Mutating a nanobody against a Vibrio ParB/Srx family protein

The target is a ParB/Srx family N-terminal domain-containing protein from Vibrio.

Target sequence: MQNHLIITDQERSDDVEIISVDKLREFYNPFSAWFELMGSPITKEEVFACIEAGEAELVFTELFTQADKFTEEQANKARKNHIKKIAYFVVNGFRDPIDVECLDSDDFRINDGNHRLCAAIILGYTHIKAYLGGFLDCAYEAELLTES

Starting nanobody, numbered sequentially along the chain: QVQLVESGGGLVQAGGSLRLSCAVSGRTVSSLAMGWFRQAPGKEREFVAGINWALRRTYVADSAKGRFTISRDNAKNSVYLQMDSLKPEDTALYYCAAVLSVPGINIRNPGVYLYWGQGTQVTVSS

Backbone model:
Amino acid sequence: MQNHLIITDQERSDDVEIISVDKLREFYNPFSAWFELMGSPITKEEVFACIEAGEAELVFTELFTQADKFTEEQANKARKNHIKKIAYFVVNGFRDPIDVECLDSDDFRINDGNHRLCAAIILGYTHIKAYLGGFLDCAYEAELLTES
Amino acid sequence: QVQLVESGGGLVQAGGSLRLSCAVSGRTVSSLAMGWFRQAPGKEREFVAGINWALRRTYVADSAKGRFTISRDNAKNSVYLQMDSLKPEDTALYYCAAVLSVPGINIRNPGVYLYWGQGTQVTVSS
């Protein structure tokens, strides 16, 4: 039986890869990236409402890893700012690759680019530019990468 | 609240024509990206044609190019799919779909749409 090819745990591609959005979504939901702090996923409807209101804006979004440091008012404001930032990328597009850590063939983490991945999903991108770290053979097994 | 209602489906001979309508309420069609999709029994839903007002562009799937035309009527707040030279392979349930128009939206991807009609049946006999 073919063993899962283990690339060293420190391997990271310096090249930009083109990965499948739909395949990544089978294992990771960026709309839930801030779930611990906000209690619910951001919805596409909220992002479009923000766009319609003319409130799309590239704002600073500070991410705390400990939800008990947010009051309800701070959490609501953080949710609004995350929505504004996603909306900004939907309206204006983006060029910077996201940063994906491949932990297993069914376990992926976004180190950077959750707002851009949300925007890509809303826009209906089939593929997105990414730097891949971790076990790169997992990306092929999960079909995030396709052979060219 | 956006609602979409399709009409104009029916039974037609191969080589014939039909015009599908999608009446939109709740928003003006000029603020929307809209698409027509179809689904035959046992098959996945596929893109047929679309219009993105933000870009003033229309799009037609390769299988329908030269035969189908998408248009809109702002006064009636409606989008139309003119289908000419119909083939038995065009037999399907046809849906219209809509989402807020933004320039970068991939109208060919059914996952981008927030609003869907109930569908209208088109049957093309040989």

All structures and binding effects described here are computed, and none is measured.

Q: The first candidate mutates the nanobody's CDR3 loop, L to M at position 100 and N to D at 106. L100 lies against target F48, I51 and E52, while N106 hydrogen-bonds to the backbone of target L123 and G124. What happens?

A: Predicted affinity is about unchanged, so the starting design remains the current lead. M100 covers the same patch, and D106 keeps the backbone bond to L123 but loses the bond to G124. Both replacements resemble the originals in size, which may explain the tolerance.

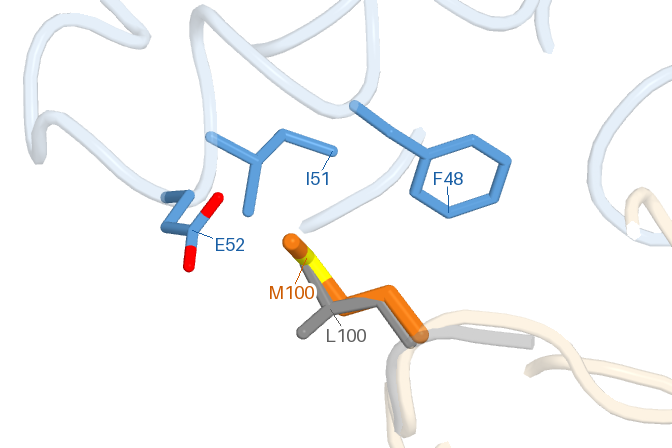
L to M at position 100 beside target F48, I51 and E52, with the old side chain gray, the new one orange and target residues blue. Each close-up shows one of several predicted models, with close polar atoms joined by dashes; only those that persist from model to model count as bonds in the text.

Q: What about V to P at position 99 and V to F at 102? V99 touches target F48, and V102 grazes target I51, V90 and L123.

A: The modelled interaction gets much weaker, and no reliable binding arrangement emerges. Proline may distort the loop, or phenylalanine may be too bulky.

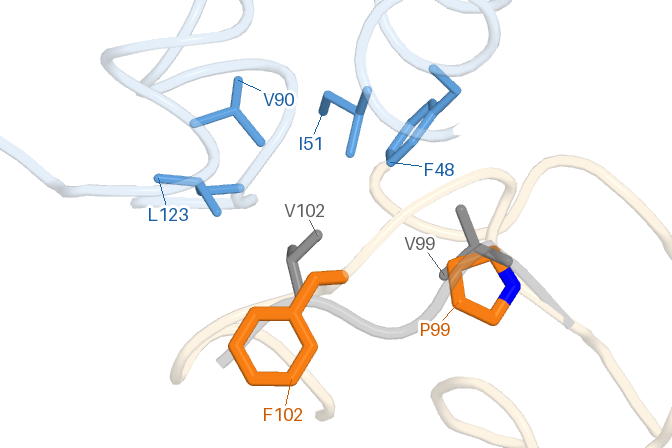
The mutations at 99 and 102, overlaid on the earlier pose, with target F48, I51, V90 and L123.

Q: Next come R to N at position 27 in CDR1, R to K at 57 in CDR2, and G to E at 111 in CDR3. R27 forms a salt bridge with target E52, R57 has no lasting contact, and G111 bonds to target K44 through its backbone. How does this fare?

A: Predicted affinity rises, and this becomes the current lead. N27 hydrogen-bonds to E52, K57 stays free, and E111 adds a salt bridge to target R25 while keeping the backbone bond. The new charge pair may help, but its share cannot be separated here.

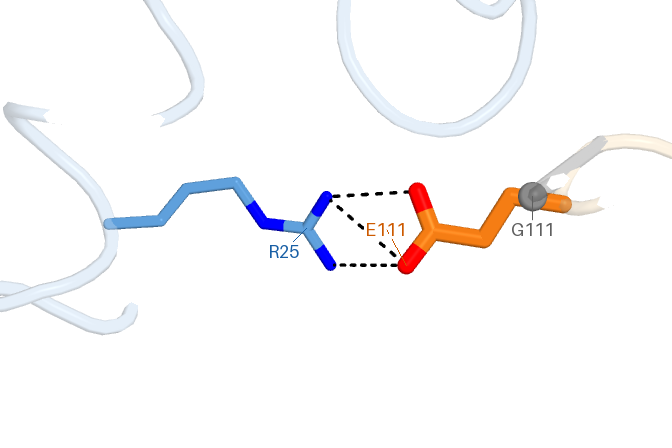
G to E at position 111, with target R25.

Q: Suppose L goes to K at position 100, against target F48, I51 and E52, and Y to Q at 113, which makes no regular contact. What follows?

A: The pair is predicted to impair binding severely, leaving the nanobody's placement uncertain. Lysine probably suits the oily F48 and I51 poorly despite the nearby acid, though Y113 could also support the loop.

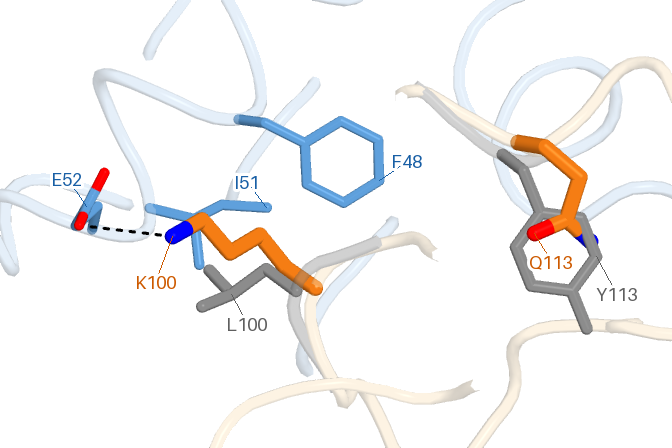
The mutations at 100 and 113, with target F48, I51 and E52.

Q: V99 and L114 both touch target F48, and L114 also meets target K44 and E45. What do V to N at position 99 and L to T at 114 do?

A: This candidate comes out far behind in the prediction, with no dependable pose. Both replacements are more polar and plausibly cover the aromatic ring less well.

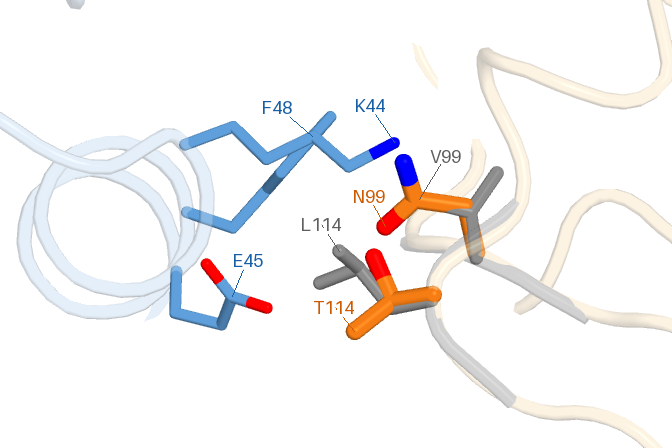
The mutations at 99 and 114, overlaid on the earlier pose, with target K44, E45 and F48.

Q: N109 hydrogen-bonds to the backbone of target G124, and L114 spans target K44, E45 and F48. What if N becomes L at position 109 and L becomes N at 114?

A: Predicted affinity falls sharply. L109 touches G124 without the hydrogen bond. N114 bonds to K44 and still meets F48, but leaves E45. The nanobody's N27 also loses target E52, and its V102 loses target V90. Each site seems to prefer its original polarity, though either mutation could dominate.

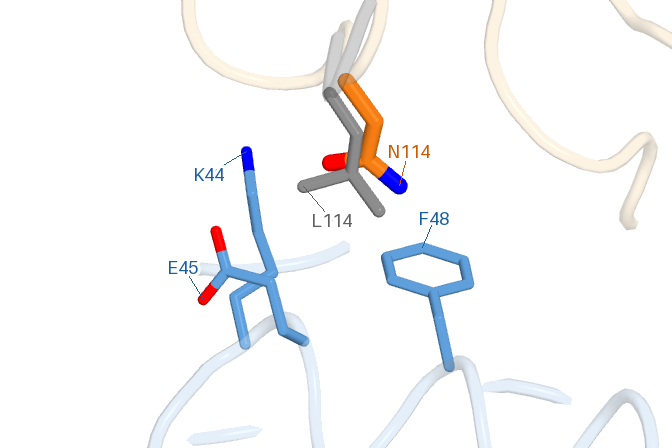
L to N at position 114, with target K44, E45 and F48.

Q: Consider V to K at position 102, which rests on target V90, and N to M at 106, which bonds to the backbone of target L123 and G124. Where does that leave the design?

A: The modelled interaction becomes far weaker, and its geometry is unresolved. Lysine brings charge to a nonpolar spot and methionine lacks asparagine's hydrogen-bonding amide, so either could be responsible.

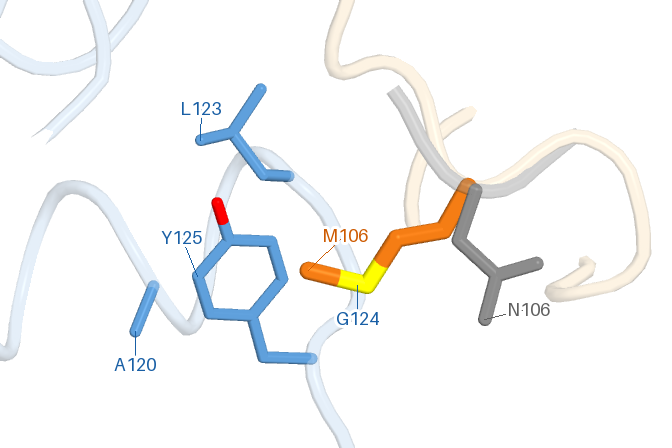
N to M at position 106, overlaid on the earlier pose, with target A120, L123, G124 and Y125.

Q: I105 leans on target L123, and E111 pairs with target R25. What comes of I to L at position 105 with E back to G at 111?

A: Predicted binding hardly moves, and the current lead stays. L105 keeps the L123 contact, while G111 loses the salt bridge but retains its backbone bond to target K44. The bridge therefore looks dispensable, unless leucine offsets its loss.

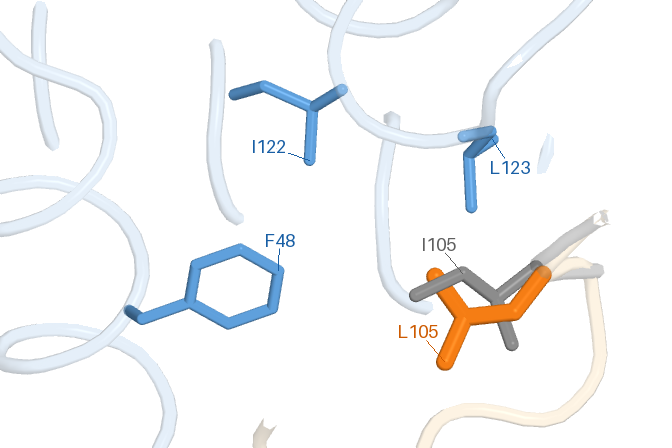
I to L at position 105, with target F48, I122 and L123.

Q: And I to R at position 105, beside target L123, with N to D at 109, which bonds to the backbone of target G124?

A: These mutations are predicted to weaken binding greatly, and no trustworthy pose is found. Arginine is a poor partner for leucine, and aspartate cannot donate a side-chain hydrogen bond as asparagine can; both may matter.

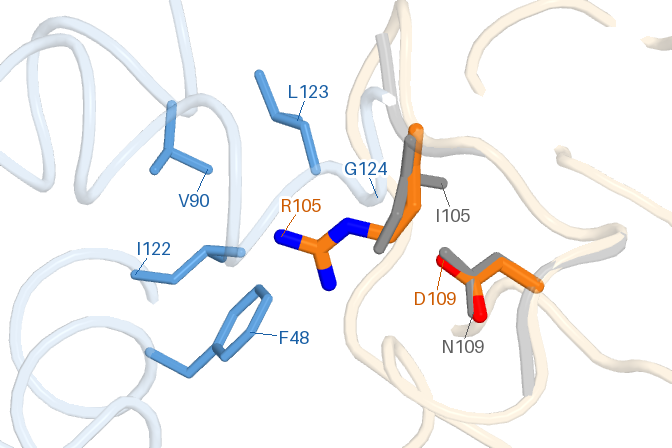
The mutations at 105 and 109, overlaid on the earlier pose, with target F48, V90, I122, L123 and G124.

Q: How does V to M at position 99, next to target F48, combine with E to Y at 111, the partner of target R25 and K44?

A: Predicted affinity drops steeply, with the docking left in doubt. Since glycine was tolerated at 111, added bulk at either site seems a likelier cause than the lost charge.

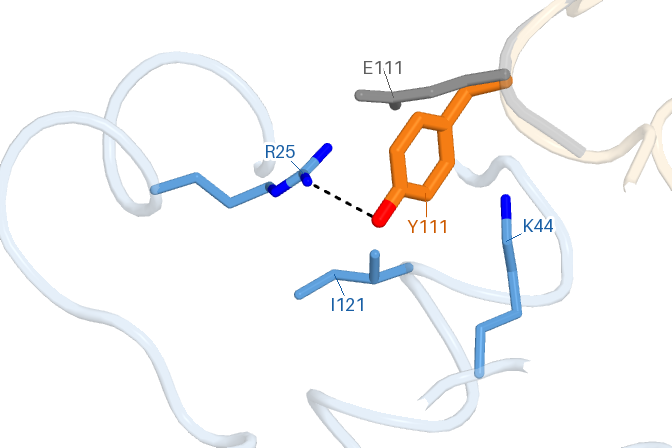
E to Y at position 111, with target R25, K44 and I121.

Q: Another candidate takes G to R at position 104, V to T at 112 and L to F at 114. G104 brushes target L123 and Y125, V112 brushes target K44 and I122 to G124, and L114 covers target K44, E45 and F48. What is the result?

A: It finishes far behind in the prediction and lacks a convincing pose. The larger residues at 104 and 114 may crowd the interface, but no single cause can be picked out.

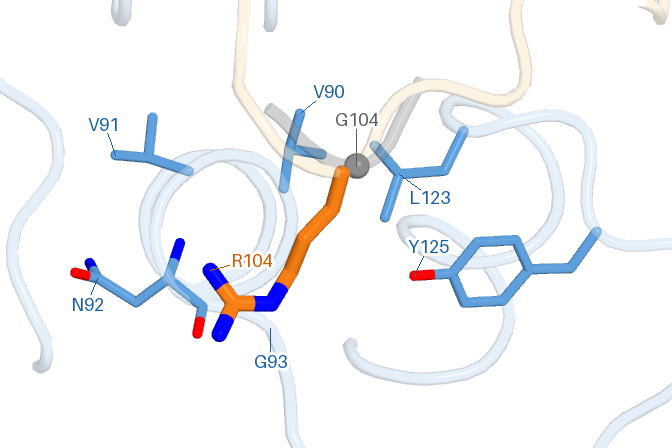
G to R at position 104, with target V90, V91, N92, G93, L123 and Y125.

Q: What if G to R at position 104, near target L123 and Y125, is paired instead with V to L at 102, which touches target V90?

A: The modelled interaction gets weaker. R104 hydrogen-bonds to the backbone of target V91 and N92 and lies along N92, G93 and L123. L102 trades V90 for target I51, and N27 loses its bond to target E52. The added contacts may come at the price of a shifted fit.

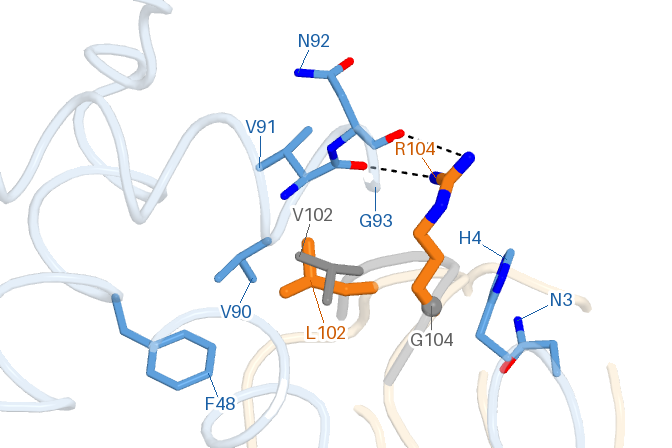
The mutations at 102 and 104, with target N3, H4, F48, V90, V91, N92 and G93.

Q: W53 in CDR2 has no persistent target contact, and I105 meets target L123. What happens with W to T at position 53 and I to L at 105?

A: The pair is predicted to improve binding and is carried forward. T53 stays off the target, L105 keeps L123, and E111 gains a salt bridge to target K44. The earlier candidate with L105 was neutral, hinting at an indirect effect of T53, but it also lacked E111.

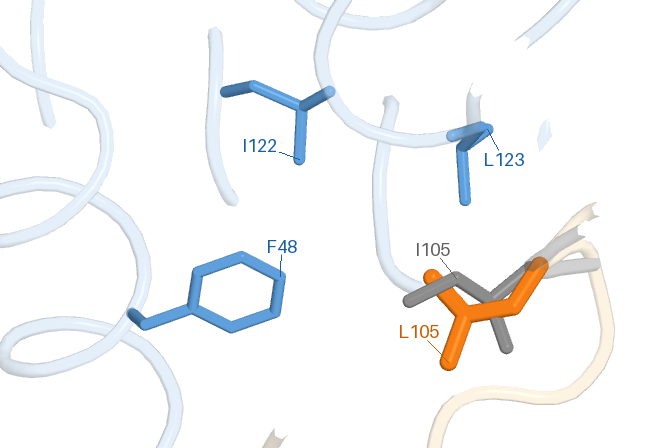
I to L at position 105, with target F48, I122 and L123.

Q: Now take L to Y at position 100, E to G at 111 and V to T at 112. L100 covers target F48, I51 and E52; E111 pairs with target R25 and K44, near the like-charged D22; V112 skims target I122 to G124. How do they do?

A: Predicted affinity falls a long way. Y100 keeps only F48, G111 scarcely reaches K44, and T112 sits much as valine did. L114 gains contact with K44, but N27 loses E52. A rigid ring may fit position 100 poorly, and E111 may matter more than before.

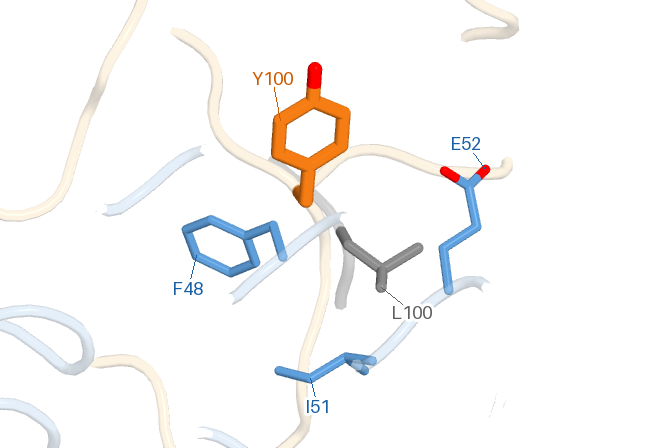
L to Y at position 100, with target F48, I51 and E52.

Q: S101 makes no stable contact, and G104 only brushes target L123 and Y125. What do S to A at position 101 and G to L at 104 bring?

A: The modelled interaction gets stronger, giving a new current lead. L104 nestles against L123 and makes a backbone hydrogen bond to Y125, although V102 loses target V90. A101 remains out of contact. Leucine plausibly suits this nonpolar edge better than arginine did, though A101 may contribute too.

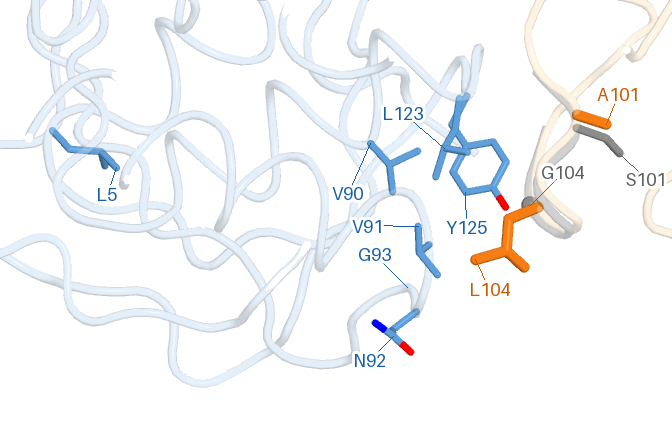
The mutations at 101 and 104, with target L5, V90, V91, N92, G93, L123 and Y125.

Q: N27 bonds to target E52, N106 to the backbone of target L123 and G124, and N109 to that of G124. What follows from N to R at position 27, N to M at 106 and N to S at 109?

A: The set is predicted to impair binding heavily, and the complex cannot be placed with confidence. The starting design accommodated R27, so suspicion falls on the lost amides facing G124.

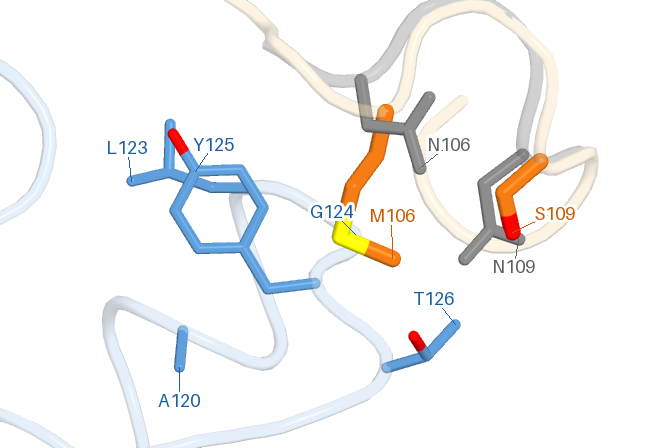
The mutations at 106 and 109, overlaid on the earlier pose, with target A120, L123, G124, Y125 and T126.

Q: What about L to V at position 100, N to T at 109 and L to R at 114? Both leucines touch target F48, L100 also meets target I51 and E52, and N109 bonds to target G124.

A: This candidate lands far behind in the prediction. V100 keeps its neighbors, T109 loses the hydrogen bond, and R114 stays on F48 while forming a salt bridge with E52. Meanwhile N27, V102 and L105 lose target E52, I51 and L123, respectively. Arginine may draw E52 away from N27, and the new bridge apparently cannot offset the losses.

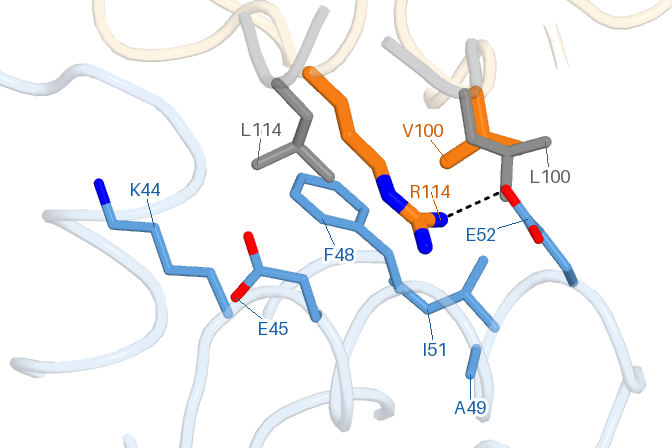
The mutations at 100 and 114, with target K44, E45, F48, A49, I51 and E52.

Q: Neither A33 in CDR1 nor R56 in CDR2 holds a contact with the target. What is the effect of A to N at position 33 and R to D at 56?

A: They are predicted to strengthen binding, and both are kept. Neither new residue engages the target, but V102 gains contact with target F48 and V90. The effect is presumably indirect, as the mutated residues' own contacts do not explain it.

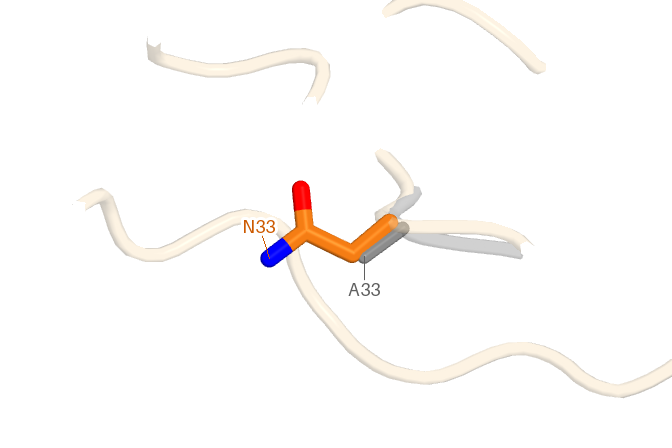
A to N at position 33, with no target residue close enough to be drawn.

That last candidate is the best overall, far ahead of the start in predicted binding and with a confidently modelled interface. It carries N27, N33, T53, D56, K57, A101, L104, L105 and E111.

Final sequence: QVQLVESGGGLVQAGGSLRLSCAVSGNTVSSLNMGWFRQAPGKEREFVAGINTALDKTYVADSAKGRFTISRDNAKNSVYLQMDSLKPEDTALYYCAAVLAVPLLNIRNPEVYLYWGQGTQVTVSS

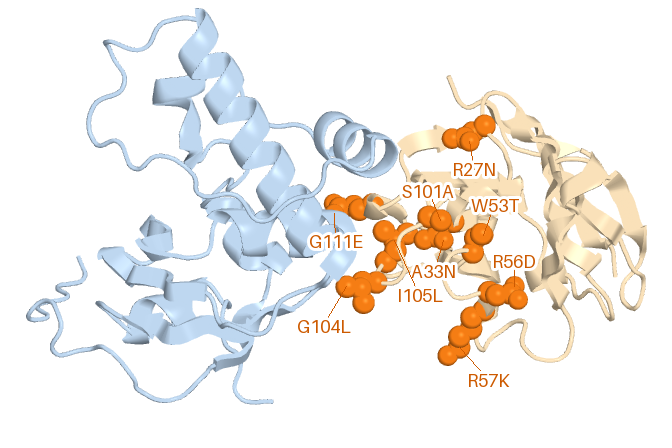
The final complex, with the target pale blue, the nanobody pale orange and side chains that differ from the start as orange spheres.

For this target, the predictions favor an interface carried mainly by CDR3. Nonpolar side chains of modest size, V99, L100, V102 and L114, gather around target F48, with L100 and V102 also reaching I51. Leucines at 104 and 105 cover target L123. Asparagines at 106 and 109 hydrogen-bond to the target backbone around L123 and G124, although aspartate at 106 was tolerated alongside methionine at 100. At the margins, N27 bonds to target E52 and E111 pairs with target R25, though that salt bridge may be optional.

The predictions disfavor candidates that put charged, polar or aromatic residues into the nonpolar positions, or that replace N109. Because mutations always came in groups, these are patterns rather than verdicts on single residues. New polar contacts gave no predicted gain when existing contacts were lost with them, whereas changes to CDR1 and CDR2 residues away from the target repeatedly accompanied predicted gains.